Student: The target is a bacterial VOC domain-containing protein: MIHHVQIACPEGAEDRMRAFYTGVLGWHELPKPPLLAARGGCWFAVPGGGELHVGVESDFRAARKAHPAFVVDIDAVGSALIQAGSPVRWADPAEIPGRGRFHTDDPVGNRLEFLEAER

The starting antibody Fv, numbered sequentially along each chain, is: VH: QVQLVQSGAEVKKPGASVKVSCKASGYTSTNLLMNWMRQAPGQGLEWMGWITSIGNLLTYADKFQGRVTFTLDTSISTAYMELSRLRSDDTAVYYCARLRVFSLRADDDYWGQGTLVTVSS VL: DVVMTQSPLSLPVTLGQPASISCRSSQSLEPWPGYNSLHWYLQKPGQSPQLLIYLASNRASGVPDRFSGSGSGTDFTLKISRVEAEDVGVYYCMQLQQLPFTFGQGTKLEIK

This is the structural model for those sequences.
């Protein structure tokens, strides 16, 4: 089991990240331990289990290919992203047959992937 | 199985408001996503908008902006559509639905039974 | 808004014969090749709409194989290989590519 995935943001972007992960995706923010809170950043509970940790990175640059993928209610998440004006880029269904999936970007350009659960 | 059960038919006078409920059962607990459509007698279907419990986001179709309000009560898995300042041309059957948008699964599209709203003087 | 245009609007069919319904969109519904954000619904008399075909060509659960969907981009077709009495109703295409979601005008299928 994966406990968490860490991604990054530039200094000062934490409120934009909260607006997206909590405000659009509905993920609850988790408290950081006091020693780690001094580093900035923010942590979120992922529905269904696990955590997303956002760390502050000087000279932040979004990865071109590396990204986390989350199993979700794909119509609910896709609808929320569309309503918020975030991109929803369908993935080719031939790549993973039988699973709807798409990519998006968070406010600082981290690529994210969402896919539906297998029944 | 998911079921959407709507409130009963209503008769209203012009200028009044109507609130239609849509209760979901068998739905996954964290994600209410509800579309509202209407169909005037002898006419086609018209999308009114949607609301999701994720992020408490909603969109109204432009035609209904300013007169329609969508709300959710997630504690009882119920969506509401309220239409105000009713006119006679608001007479229609109103549907709630979970629509398949991105899912590749065959069984993710569900409609309520419809609620007839009659607006007459 | 994406305008959806169905043809014909009225379709009388002899029982057992094939039927074909056209749906055209004012904009492409194909975000990438082979994937089209278009659904077909049947509304039987006195009932709510029921999904028949999703993403242009996939039959929904429980839909007989005499129903098939085809097309891409802006032009889509629903075919019934052999019409049965239970197929009577109004057929709608719906695009789900962009907001607002929009329906065709409907095609009323009747047995003549």
């Amino acid at each position: 089991m994966i406990h968490h995935v860490q991604i990054a943001c530039p200094e000062g972007a934490e409120d934009r990240m909260r607006a997206f992960y909590t405000g659009v995706l509905g993920w609850h923010e988790l408290p950081k331990p006091p020693l780690l809170a001094a580093r900035g950043g923010c942590w979120f509970a992922v529905p269904g289990g696990g955590e997303l940790h956002v760390g502050v990175e000087s000279d932040f640059r979004a990865a071109r290919k590396a990204h986390p993928a989350f199993v979700v209610d794909i119509d609910a998440v896709g609808s929320a992203l569309i309503q918020a004006g975030s991109p929803v880029r369908w993935a080719d269904p031939a790549e993973i047959p039988g699973r709807g999936r798409f990519h998006t970007d968070d406010p600082v350009g981290n690529r994210l992937e969402f896919l539906e659960a297998e029944r | 199985q998911v079921q959407l059960v709507q409130s009963g038919a209503e008769v209203k006078k012009p200028g009044a408001s109507v609130k239609v409920s849509c209760k979901a059962s068998g739905y996954t607990s964290t994600n209410l996503l509800m579309n509202w459509m209407r169909q005037a007698p002898g006419q086609g279907l018209e999308w009114m908008g949607w609301i999701t419990s994720i992020g408490n986001l909603l969109t109204y179709a432009d035609k209904f902006q300013g007169r329609v309000t969508f709300t959710l009560d997630t504690s009882i898995s119920t969506a509401y559509m309220e239409l105000s300042r009713l006119r006679s041309d608001d007479t229609a059957v109103y549907y709630c639905a979970r629509l398949r948008v991105f899912s590749l699964r065959a069984d993710d599209d569900y409609w309520g039974q419809g609620t007839l709203v009659t607006v007459s003087s | 808004d994406v305008v959806m245009t169905q043809s014909p609007l009225s379709l009388p069919v002899t029982l057992g014969q094939p039927a074909s319904i056209s749906c055209r969109s004012s904009q492409s519904l194909e975000p990438w090749p082979g994937y089209n954000s278009l659904h077909w619904y049947l509304q039987k008399p006195g009932q709510s709409p029921q999904l028949l075909i999703y993403l242009a060509s996939n039959r929904a659960s429980g839909v007989p194989d005499r129903f098939s969907g085809s097309g891409s981009g802006t032009d889509f077709t629903l075919k019934i290989s052999r019409v049965e009495a239970e197929d009577v109703g109004v057929y709608y295409c719906m695009q789900l590519q962009q907001l607002p979601f929009t329906f065709g005008q409907g095609t009323k299928l009747e047995i003549k």

Tutor: Every structure and binding outcome we discuss is computed rather than measured.

Student: What does heavy-chain L99F do? The leucine only grazes target D75.

Tutor: Predicted affinity is essentially unchanged, so the starting design remains the parent. Phenylalanine also just brushes D75, and new contacts from other CDR-H3 residues bring no clear benefit.

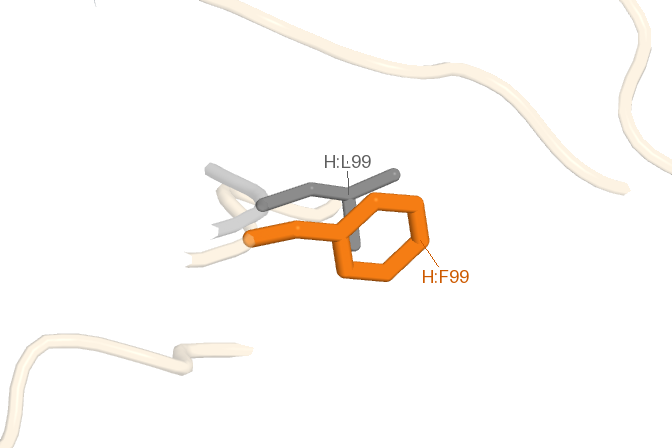
Heavy-chain L99F is shown with the old side chain gray and the new one orange; target residues, blue in close-ups, are too distant to appear. Only one of the repeated predictions is pictured each time, with dashes for its possible hydrogen bonds; a bond that most other predictions lack is treated as absent in the text.

Student: What about heavy-chain D107L? The aspartate forms a salt bridge with target R119.

Tutor: That is a predicted loss, and the candidate has no reliable placement on the target. Leucine cannot pair with arginine's positive charge, which probably explains it.

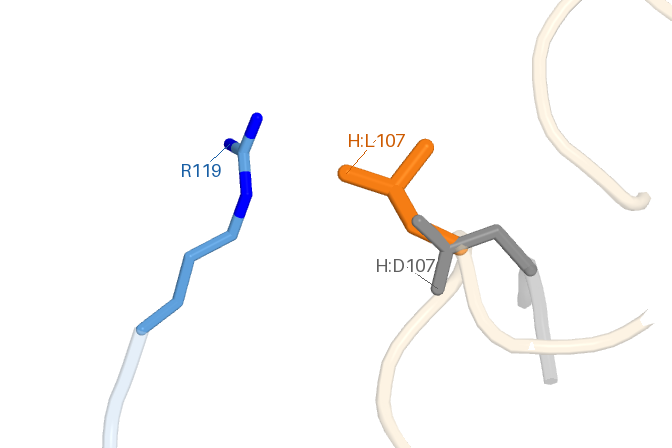
Heavy-chain D107L is shown with target R119.

Student: Heavy-chain N31, in CDR-H1, rests against target A76. How does N31K fare?

Tutor: It is expected to be a weaker binder. Its binding geometry is uncertain, so the contacts offer no explanation, though a long, charged side chain may fit poorly here.

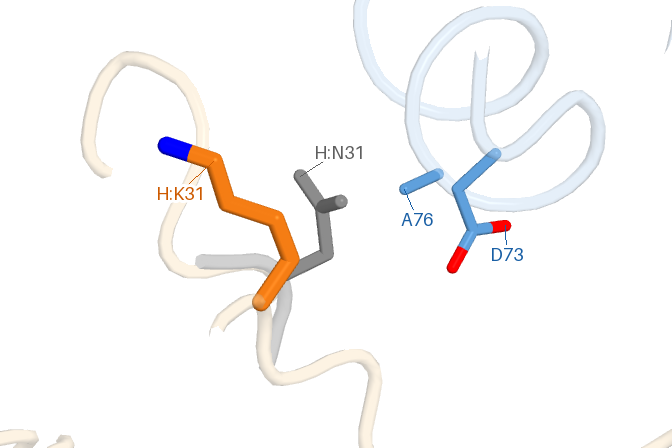
Heavy-chain N31K is shown with target D73 and A76.

Student: And heavy-chain R98S, where the arginine makes a salt bridge with target D73?

Tutor: Predicted affinity decreases, and no dependable pose emerges. Serine is short and neutral, so the likely cost is the charge pair at the base of CDR-H3.

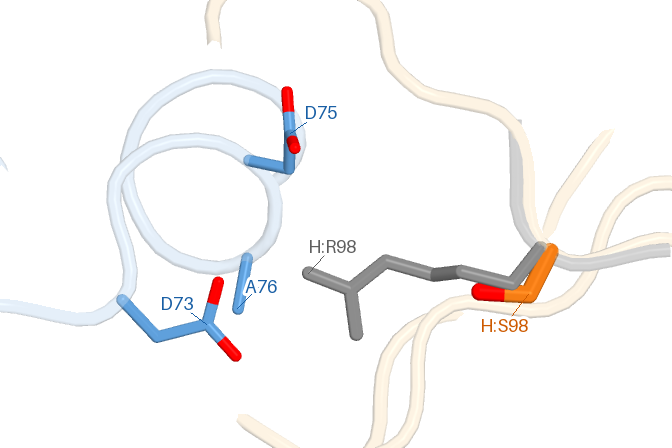
Heavy-chain R98S is shown with target D73, D75 and A76.

Student: Back at the leucine that grazes target D75, what does heavy-chain L99H do?

Tutor: The predicted effect is negative, and the model cannot place this candidate with confidence. Since phenylalanine is tolerated, histidine's polarity is a likelier problem than its ring.

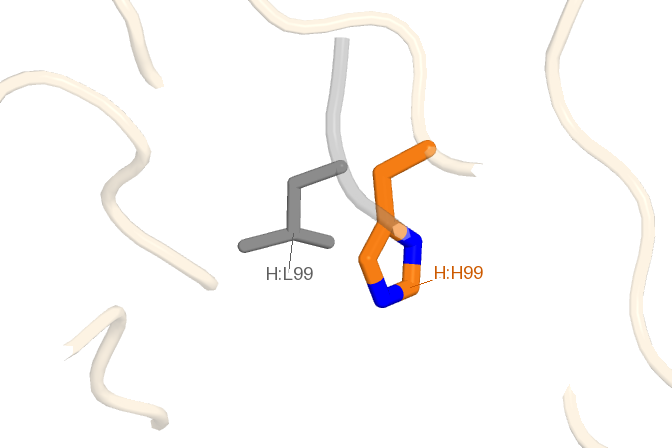
Heavy-chain L99H is shown with no target residue near enough to draw.

Student: In CDR-H2, heavy-chain L57 lies against target V24, A80 and Q83. What happens with L57R?

Tutor: There is a large predicted gain, and this candidate becomes the parent. Arginine lies along target Q83 and A84 and hydrogen-bonds to the backbone of G23. Heavy-chain T59 adds a backbone hydrogen bond to Q83, while heavy-chain L33 and W50 pick up target A76 and I82, respectively. Arginine probably suits this spot because its long stem preserves packing while its tip reaches a polar partner.

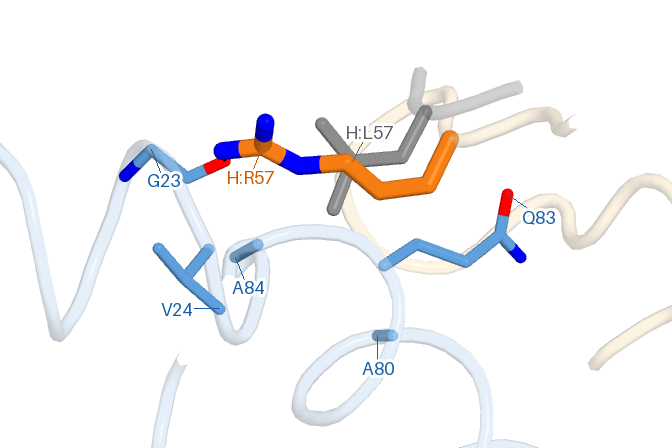
Heavy-chain L57R is shown with target G23, V24, A80, Q83 and A84.

Student: With that arginine reaching target G23, what does heavy-chain R57K do?

Tutor: The candidate is less likely to bind, by the model, so arginine stays. Lysine touches target V24, A80 and Q83, as leucine does, but misses the G23 bond. Positive charge alone seems insufficient without arginine's reach and hydrogen-bonding geometry.

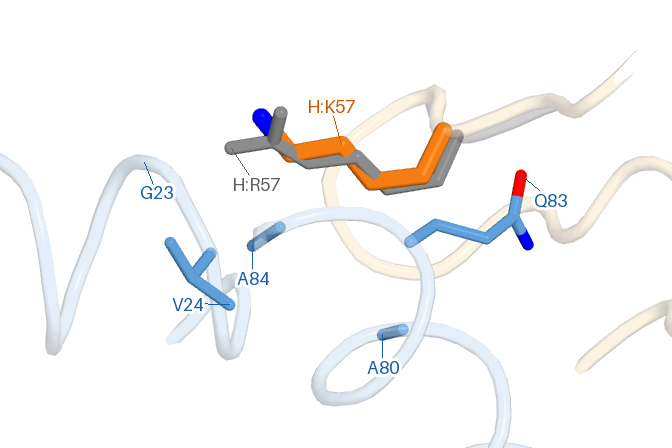
Heavy-chain R57K is shown with target G23, V24, A80, Q83 and A84.

Student: Heavy-chain V101, in CDR-H3, hydrogen-bonds through its backbone to target D75. What about V101L?

Tutor: Predicted affinity increases, and the edit is carried forward. Leucine keeps that bond and also presses against D75, a packing contact that heavy-chain F102 gives up. Light-chain L55 now meets target W90. The longer side chain plausibly fills space beside the target helix better.

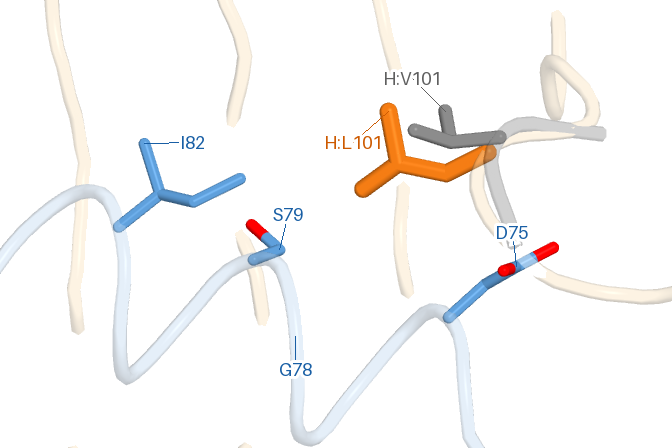
Heavy-chain V101L is shown with target D75, G78, S79 and I82.

Student: In CDR-L1, light-chain W32 contacts target R89 and W90 and hydrogen-bonds to the W90 backbone. What does W32A do?

Tutor: The predicted effect is neutral, and the parent stays. Alanine hardly reaches W90, and light-chain L55 loses its contact there. Despite its contacts, the binder's tryptophan apparently contributes little overall.

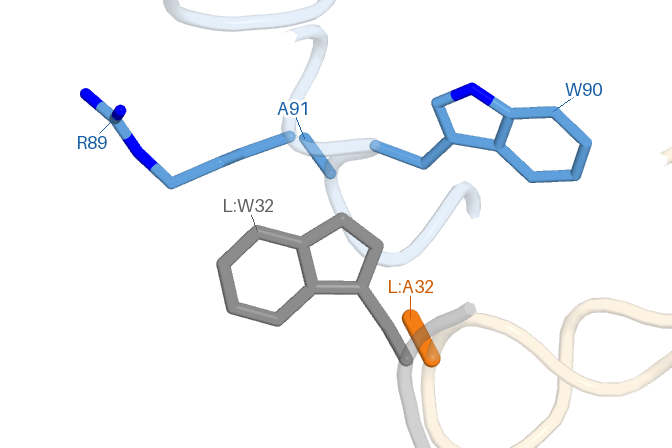
Light-chain W32A is shown with target R89, W90 and A91.

Student: What about light-chain W32A/Y35I, which also replaces a tyrosine resting on target W90 and P93?

Tutor: This is expected to be a stronger binder, and both edits enter the parent. Isoleucine keeps the W90 and P93 contacts, while alanine again only skims W90. Heavy-chain R57 shifts from target V24 toward A84. Because W32A alone is neutral, Y35I seems to matter, perhaps by fitting those rings more compactly, though it may need W32A alongside it.

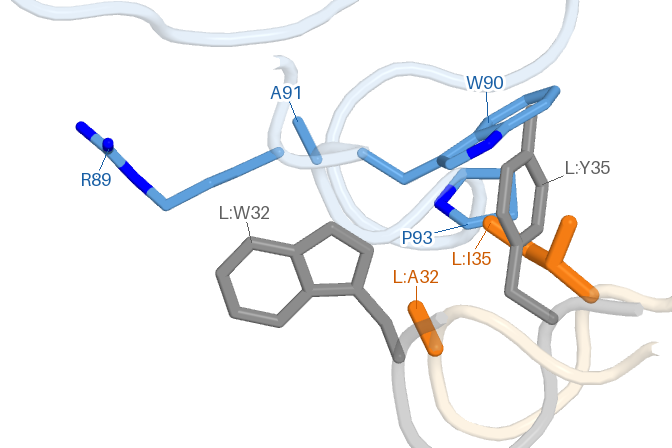
Light-chain W32A/Y35I is shown with target R89, W90, A91 and P93.

Student: How does heavy-chain S103K/light-chain I35F fare? The serine hydrogen-bonds to target E116 and, through its backbone, D75; the isoleucine touches W90 and P93.

Tutor: Predicted affinity decreases sharply. Lysine finds no stable contact, while phenylalanine still touches W90 and P93. Heavy-chain R98 and R100 gain contacts with target D75, but heavy-chain L33, T52 and I54 lose some packing. Losing serine's bonds is a plausible cause, although neither edit is tested alone.

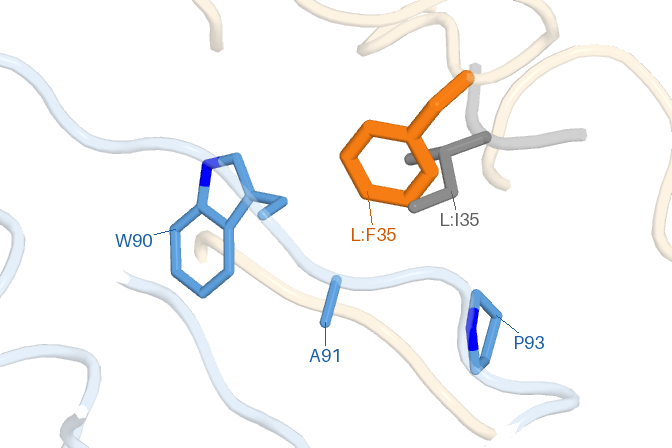
Light-chain I35F is shown with target W90, A91 and P93.

Student: Heavy-chain L33, in CDR-H1, sits against target D75, A76 and S79. What follows from L33Q?

Tutor: A predicted loss. Glutamine makes only glancing contact with D75 and S79 and none with A76. Although this stretch of helix is partly polar, it seems to prefer leucine's nonpolar surface to a flexible amide.

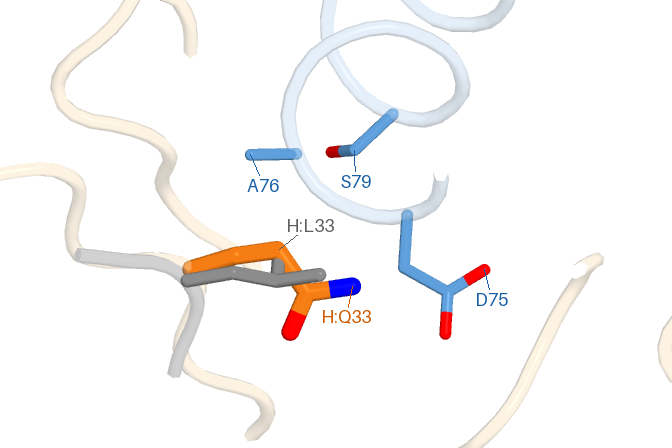
Heavy-chain L33Q is shown with target D75, A76 and S79.

Student: And heavy-chain L104R? This CDR-H3 leucine lies along target G98, R99 and G100, with a backbone hydrogen bond to E116.

Tutor: Predicted affinity holds about level, and the parent keeps leucine. Arginine retains the bond and the contacts with target G98 and R99, though not G100. A backbone bond needs no particular side chain, which may explain the tolerance.

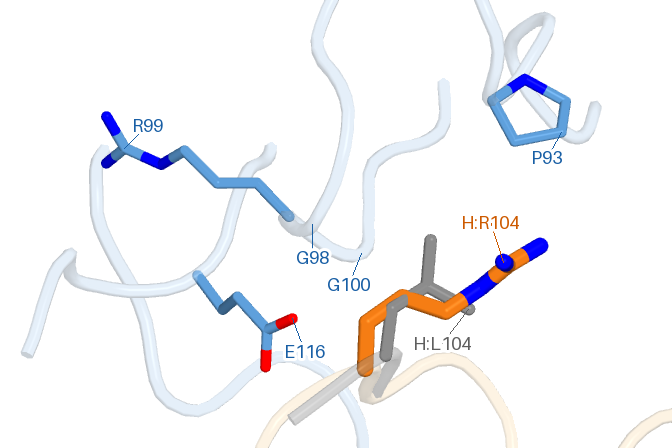
Heavy-chain L104R is shown with target P93, G98, R99, G100 and E116.

Student: Heavy-chain L99 still only brushes target D75. What does L99G do?

Tutor: It brings a large predicted loss and leaves the pose unresolved. Direct contacts do not explain that. With phenylalanine tolerated and histidine unfavorable, a bulky hydrophobic residue may support the shape of CDR-H3, which glycine would loosen.

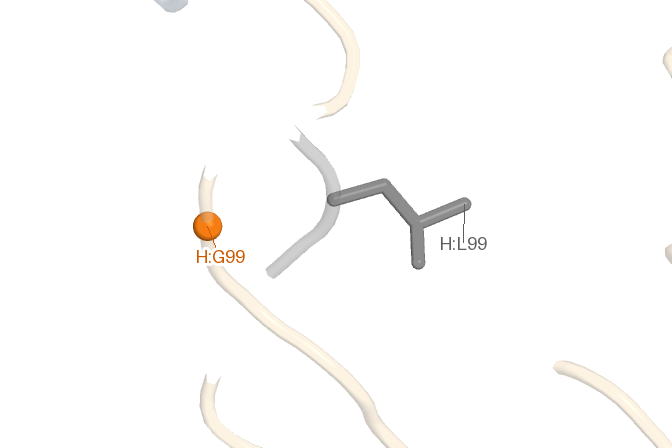
Heavy-chain L99G is laid onto the parent's pose, with no target residue near enough to draw.

Student: What about heavy-chain L33F/L101F? The first leucine touches target D75, A76 and S79; the second touches D75 and bonds to it through its backbone.

Tutor: The predicted effect is negative, so neither edit is kept. Both rings retain those contacts, and heavy-chain F101 adds target I82. Heavy-chain T52 and R57 gain hydrogen bonds, but target Q83 loses its bonds to heavy-chain T59 and its packing with heavy-chain W50. The added bulk may shift CDR-H2, though neither edit can be singled out.

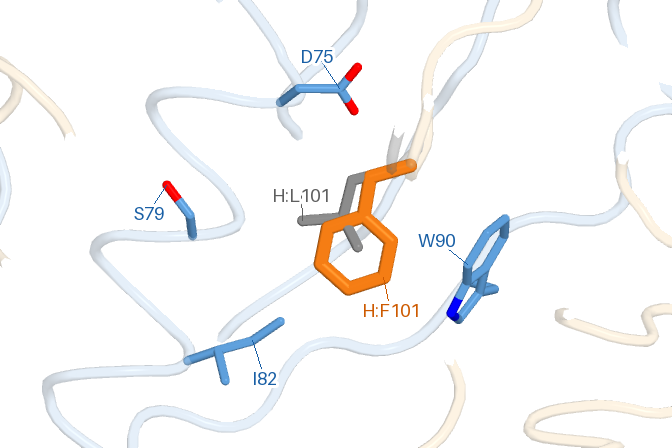
Heavy-chain L101F is shown with target D75, S79, I82 and W90.

Student: Which candidate comes out best overall?

Tutor: The one with heavy-chain L57R/V101L and light-chain W32A/Y35I, which is expected to be a far stronger binder than the start and has a confidently modelled interface. Its sequence is: VH: QVQLVQSGAEVKKPGASVKVSCKASGYTSTNLLMNWMRQAPGQGLEWMGWITSIGNRLTYADKFQGRVTFTLDTSISTAYMELSRLRSDDTAVYYCARLRLFSLRADDDYWGQGTLVTVSS VL: DVVMTQSPLSLPVTLGQPASISCRSSQSLEPAPGINSLHWYLQKPGQSPQLLIYLASNRASGVPDRFSGSGSGTDFTLKISRVEAEDVGVYYCMQLQQLPFTFGQGTKLEIK

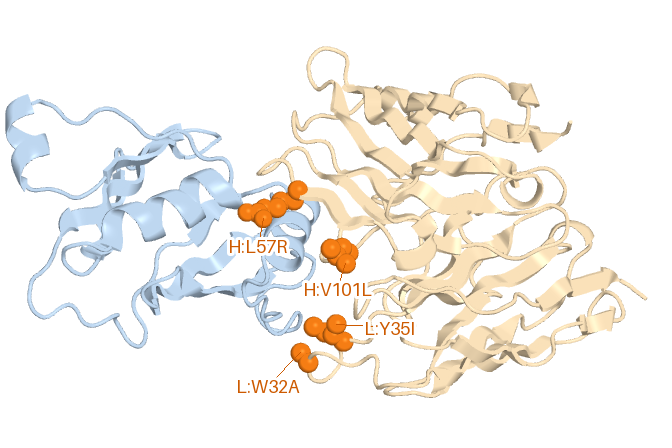
The whole final complex is shown with the target pale blue, the binder pale orange and side chains that differ from the start as orange spheres.

Student: So what does this target want from a binder?

Tutor: The predictions favor hydrophobic packing along the target helix from I74 to A84, supplied by heavy-chain L33, W50, I54, L101 and F102, although W50, I54 and F102 are judged on contacts alone. Around it they favor well-placed polar groups: heavy-chain R57 reaching the target G23 backbone, heavy-chain R98 pairing with target D73, and probably a small hydrogen-bonding residue at heavy-chain 103 for target E116. CDR-H3 also holds target D75 and E116 through backbone bonds. Near target W90 and P93, they favor light-chain I35 together with light-chain A32.

They argue against lysine at heavy-chain 31 or 57, glutamine at heavy-chain 33, and phenylalanine at heavy-chain 33 and 101 together. They prefer aspartate to leucine at heavy-chain 107, even though its salt bridge is absent from the final model. At heavy-chain 99, they favor keeping a bulky hydrophobic side chain and avoiding histidine or glycine, however little that position touches the target.